A minibinder against an HK97 gp10 family phage protein

The target was an HK97 gp10 family phage protein from Mesorhizobium, possibly a single domain of it.

Target sequence: MIDRLKALEAKLERMSKPSKTEIRGAVQKGADRIATLARSLVPVDEGDLKQSIRTEQGRHELAVDVKAGGKLTLRPVRAGITEPEYDYAAKVEYEKPFFYSSYRALKTSVQRDISKAIKTAAGLDAKK

Starting binder sequence: MISIKPMSIEEILKLMLNDPEILKAMKKNSKKWKEFLKEMKKEAKEDEKEAKKIAEEIEKILDE

Computed backbone of the complex, before any changes:
Amino acid sequence: MIDRLKALEAKLERMSKPSKTEIRGAVQKGADRIATLARSLVPVDEGDLKQSIRTEQGRHELAVDVKAGGKLTLRPVRAGITEPEYDYAAKVEYEKPFFYSSYRALKTSVQRDISKAIKTAAGLDAKK
Amino acid sequence: MISIKPMSIEEILKLMLNDPEILKAMKKNSKKWKEFLKEMKKEAKEDEKEAKKIAEEIEKILDE
Repeated sequence: MIDRLKALEAKLERMSKPSKTEIRGAVQKGADRIATLARSLVPVDEGDLKQSIRTEQGRHELAVDVKAGGKLTLRPVRAGITEPEYDYAAKVEYEKPFFYSSYRALKTSVQRDISKAIKTAAGLDAKK
Repeated sequence: MISIKPMSIEEILKLMLNDPEILKAMKKNSKKWKEFLKEMKKEAKEDEKEAKKIAEEIEKILDE
């Protein structure tokens, strides 16, 4: 009984919010594809930078960020001090592009998939 | 830290505004899409002013 009630509640929620799920899924998938390619292109001796490559939910349900850097890639500006720090992710990107190049390589494909999701959410027949 | 979006809210809304088939389909369920646009505008900040304008343009088309 409890499992059936949860399934019914989830179905009722989907009925009230049908459009965003499809679009959000395509945006998240596109973000994941970019992050995966960026991880494959990042210099191999930059383990912390590779680990820092991720997707994050933005301010809006459909706003998904792909990020590299942050806490894992902060370093002191000089040896022997704790502050100030800098984030070396942008320096690595400038010297050996891995992040924006991944975005440019996938942008057209990702945007095509999101367009299809918008059409599906609007009630257009998606294909097949 | 470096960051990108696969597709910004502005780009998503532009795609809707510039596709007549999408707009026609949205008109068939205009109440749902007006609610969607209202939420998009609610979260917009100053650096998203263009997204607000595009959402308002789409809303006007849905009222026609």

All structures, and all gains, losses and ties, were computed rather than measured.

The Ser3Trp and Ile4Met design, built from the starting binder, was predicted to bind neither more nor less strongly. Both edits lay in the binder's strand. Trp3 still rested on target Lys67, trading serine's hydrogen bond to the target Val66 backbone for a backbone bond to target Tyr100. Met4 kept isoleucine's hydrophobic partners, target Ile34, Val66, Phe99, Tyr100 and Tyr103. The starting binder remained the working design.

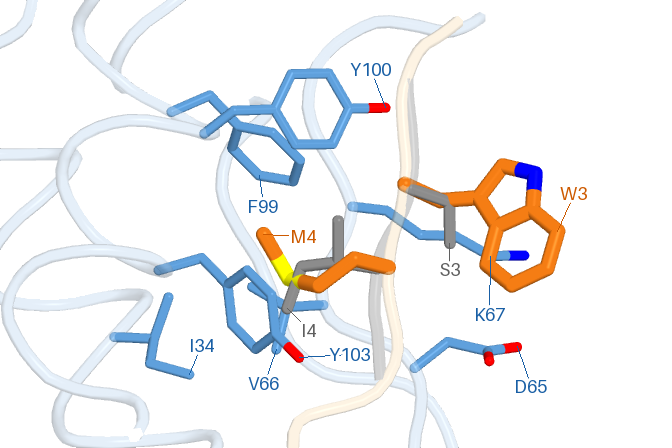
Ser3Trp and Ile4Met near target Val66, Lys67 and Tyr100, with old side chains gray, new ones orange and target residues blue. The close-ups each come from a single predicted structure, whose polar contacts are dashed; a bond that most other predictions lack is treated as absent in the text.

Met16Gln, in the first helix, was predicted to reduce affinity and was dropped. Both side chains touched target Ile118, but a polar amide was probably a poorer partner for that hydrocarbon surface.

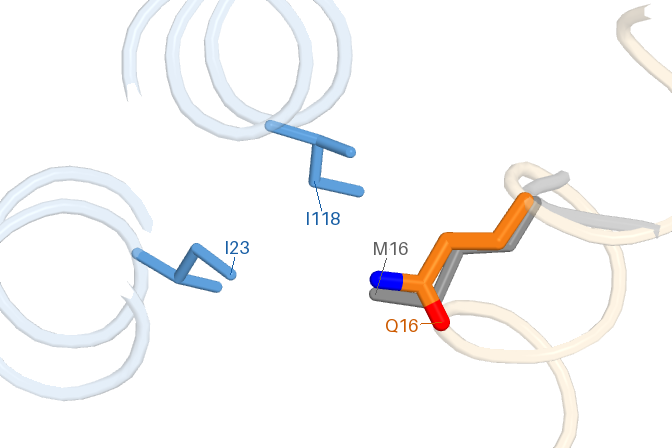
Met16Gln with target Ile23 and Ile118.

Phe36Pro, in the third helix, fell far below the working design in predicted binding. Phenylalanine had lain against target Lys20 and Leu62, whereas proline only grazed Lys20. Binder Lys32 also lost its hydrogen bond to the backbone of target Ala121. Proline likely both removed hydrophobic contact and disturbed the helix.

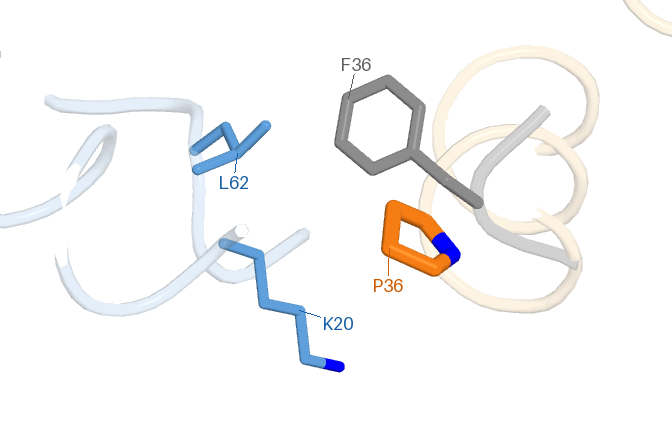
Phe36Pro with target Lys20 and Leu62.

The Phe36Asn design was a weaker predicted binder than the working design. Asparagine only brushed target Ser19 and Lys20 and did not reach target Leu62. It was presumably too small and polar to replace the ring, despite contacts gained elsewhere.

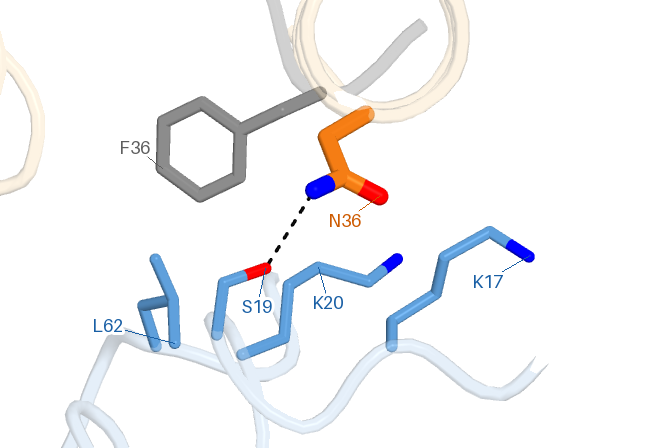
Phe36Asn with target Ser19, Lys20 and Leu62.

Lys5Glu, in the loop after the strand, enhanced predicted affinity and entered the working design. It replaced a salt bridge to target Asp65 with two neighboring negative charges, normally an unfavorable exchange. Elsewhere, binder Lys45 no longer sat near positive target Arg59, but two more acidic pairings appeared. The contacts did not explain the gain.

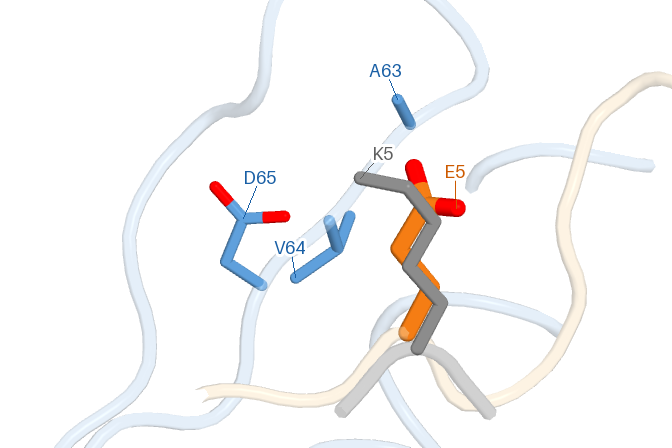
Lys5Glu with target Val64 and Asp65.

Together, Glu5Thr and Pro6Phe underperformed the working design in the prediction. Thr5 replaced the charge clash with a hydrogen bond to target Asp65. Proline had touched target Ala31, Ile34 and Val66; Phe6 kept Ile34, reached target Tyr103, Val110 and Ile114, and bonded backbone to backbone with target Val64. However, binder Ile4 lost its packing on target Ile34 and Val66. The pair may have unseated the strand, though neither edit was tested alone.

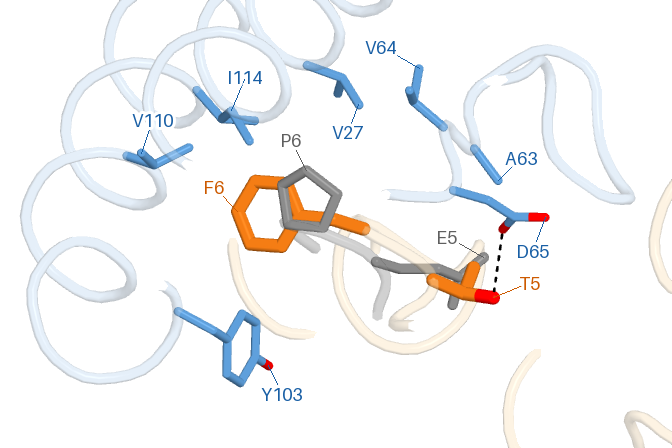
Glu5Thr and Pro6Phe with target Asp65, Tyr103, Val110 and Ile114.

The Met1Val design, altered at the N-terminus, was expected to bind more weakly and was set aside. Valine kept the contact with target Lys67 and the backbone hydrogen bond to target Asp87, but lost target Gly69, perhaps for lack of reach.

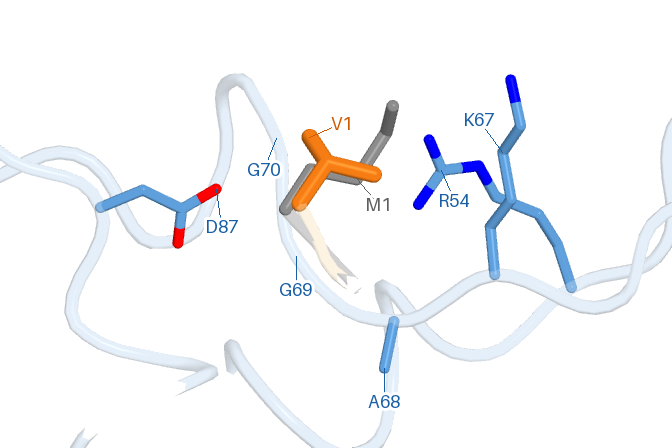
Met1Val with target Lys67, Gly69 and Asp87.

Met1Gln raised predicted affinity and was carried forward. Glutamine gave up methionine's contact with target Lys67, retained target Gly69 and Asp87, and added a hydrogen bond to target Arg54. Taken with the valine result, this suggested that the position rewarded length and a polar tip.

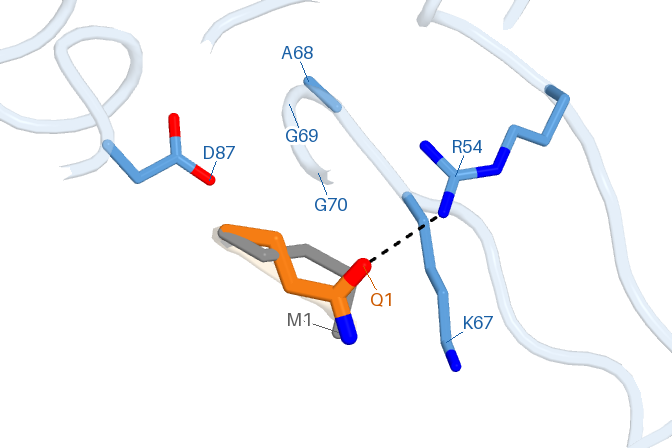
Met1Gln with target Arg54, Gly69 and Asp87.

Leu15Arg with Ala44Leu outperformed the working design in predicted binding, and both edits were kept. In the first helix, leucine had rested on target Ser115 and Ile118. Arg15 preserved the Ile118 contact and hydrogen-bonded to target Gln111 and Ser115, as suits a side chain with a hydrocarbon stem and a polar end. Loop position 44 only skimmed target His60 before and after. Binder Pro6 also gained a backbone bond to target Gln111. Arginine's bonds offered a plausible explanation, but the two edits were never separated.

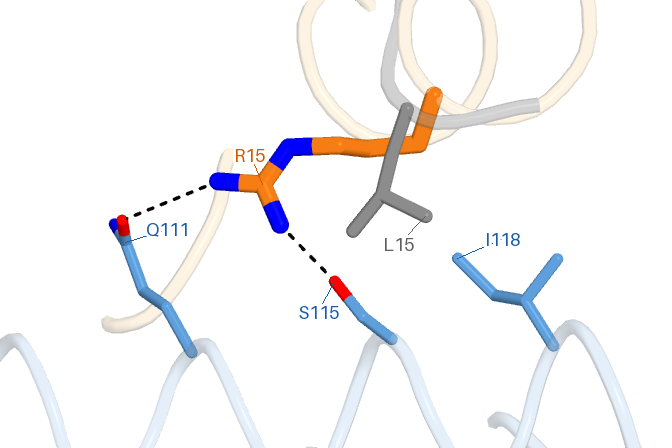
Leu15Arg with target Gln111, Ser115 and Ile118.

The design carrying Glu21Arg and Glu43Phe was modelled as a weaker binder than the working design. In the second helix, Arg21 still touched target Leu124 but brought positive charge near target Lys119. In the third, Phe43 kept target His60 but lost glutamate's contact and hydrogen bond with target Glu61, along with the charge clash there. Either the new repulsion or the missing bond could have contributed.

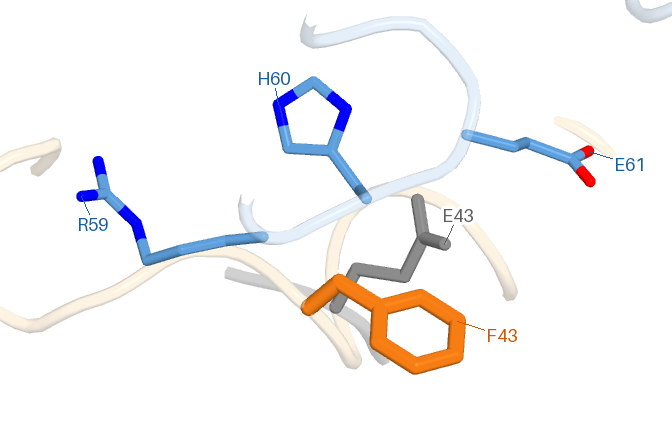
Glu43Phe with target Arg59, His60 and Glu61.

Met16Leu with Asp47Trp sharply reduced predicted affinity and was discarded. Met16 had contacted target Ile118, and loop residue Asp47 had formed a salt bridge with target Arg59, which tryptophan cannot make. The new binder could not be placed reliably on the target, so its contacts were unknown and neither edit could be singled out.

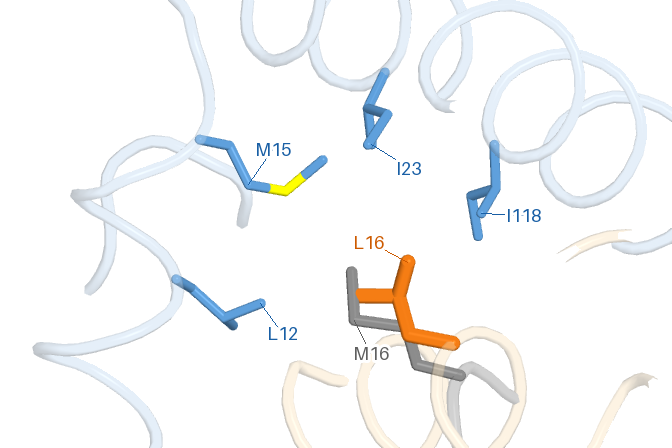
Met16Leu with target Ile23 and Ile118.

Glu21Ala roughly matched the working design in predicted binding and was not adopted. Alanine nearly lost the contact that glutamate had made with target Leu124, suggesting that this contact contributed little.

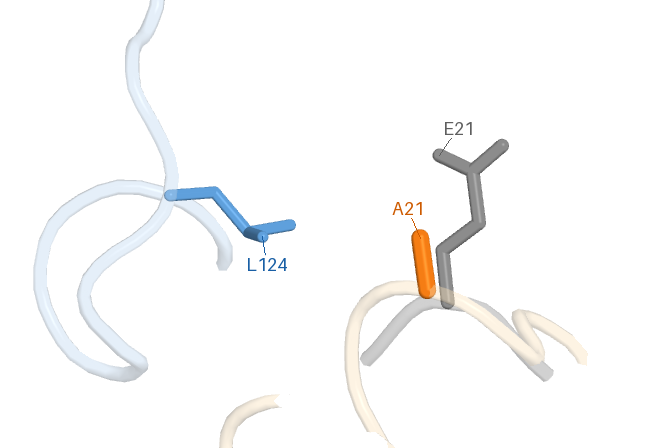
Glu21Ala with target Leu124.

The Phe36Arg design came out weaker than the working design in predicted binding. By this stage the ring touched target Ser16, Ser19, Lys20, Ile23 and Leu62. Arginine left all of them and only grazed target Thr21, while binder Lys32 and Glu35 lost packing too. A charged group apparently suited this partly hydrophobic patch poorly.

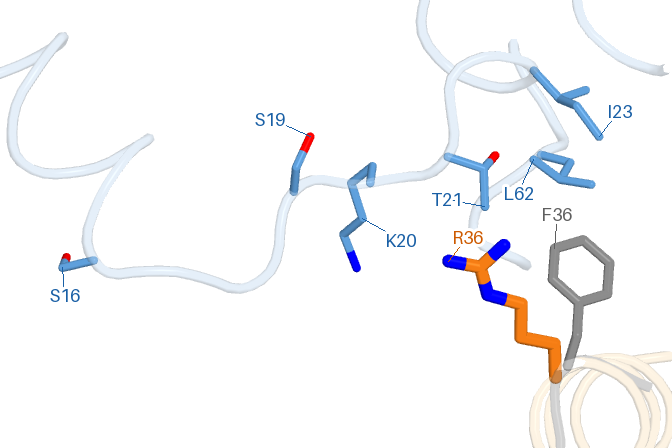
Phe36Arg with target Lys20, Thr21, Ile23 and Leu62.

Ser3Met with Met40Val was neutral for predicted affinity, leaving the working design unchanged. Met3 lost serine's hydrogen bond to the target Val66 backbone, kept target Lys67 and added contact with target Asp65. In the third helix, the shorter Val40 scarcely reached target Leu62, where methionine had rested. The effects may have been small or may have cancelled.

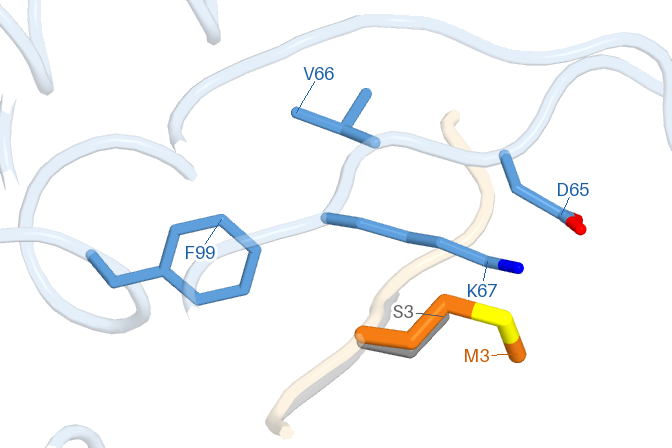
Ser3Met with target Asp65, Val66 and Lys67.

Glu5Pro with Glu35Ser fell short of the working design in predicted binding, although each edit removed a charge clash. Pro5 made only marginal contact with target Val64, Asp65 and Tyr103. In the third helix, Ser35 had no lasting partner, whereas glutamate had lain against target Leu12 and Glu13. Binder Ser3 lost its bond to target Val66, and binder Ile4 again lost its packing on target Ile34 and Val66. A disturbed strand was one possible cause, but the edits were not tested separately.

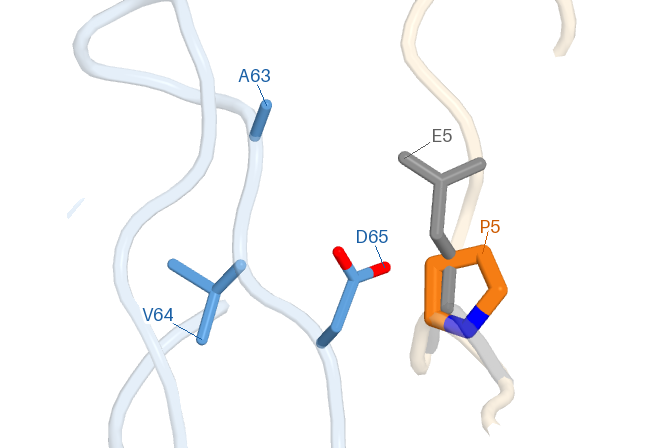
Glu5Pro with target Val64 and Asp65.

The Phe36Ile design was predicted to bind about as strongly as the working design, which stayed in place. Isoleucine held on to target Ser16 and Lys20 but lost target Ser19, Ile23 and Leu62. Since proline, asparagine and arginine had all fared worse, a sizeable hydrophobic side chain seemed to matter more than an aromatic ring or the Leu62 contact.

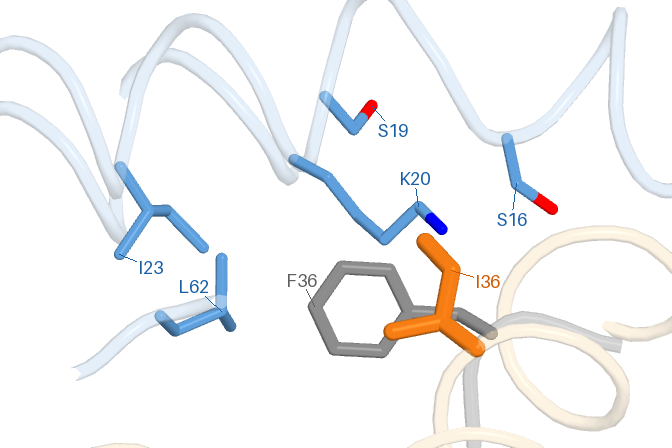
Phe36Ile with target Ser16, Lys20, Ile23 and Leu62.

The best design overall carried Met1Gln, Lys5Glu, Leu15Arg and Ala44Leu. It was predicted to bind far better than the starting binder, with a confidently modelled interface.

Final binder sequence: QISIEPMSIEEILKRMLNDPEILKAMKKNSKKWKEFLKEMKKELKEDEKEAKKIAEEIEKILDE

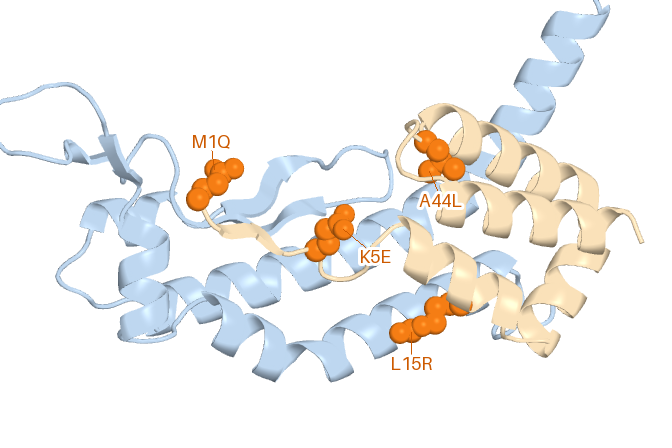
The final complex, with the target pale blue, the binder pale orange and side chains that differ from the start as orange spheres.

The predictions favored a binder strand paired with target Val66 and Ala68, with hydrophobic residues at binder positions 2 and 4 against target Phe99 and Tyr100. They preferred glutamine at binder position 1, reaching target Arg54, and, for unclear reasons, glutamate over lysine at 5. Along the binder's helices, they favored methionine over glutamine at 16 and phenylalanine or isoleucine at 36. Arg15, bonded to target Gln111 and Ser115, was favored in combination with Leu44. Binder Trp33 against target Ala121 and Ala122, and the salt bridges from binder Glu39 to target Lys20 and from binder Asp47 and Glu48 to target Arg59, also formed part of the interface but were not tested individually. The predictions argued against valine at binder position 1, against proline, asparagine or arginine at 36, and against edits that loosened binder Ile4 from target Ile34 and Val66, even when they relieved a charge clash.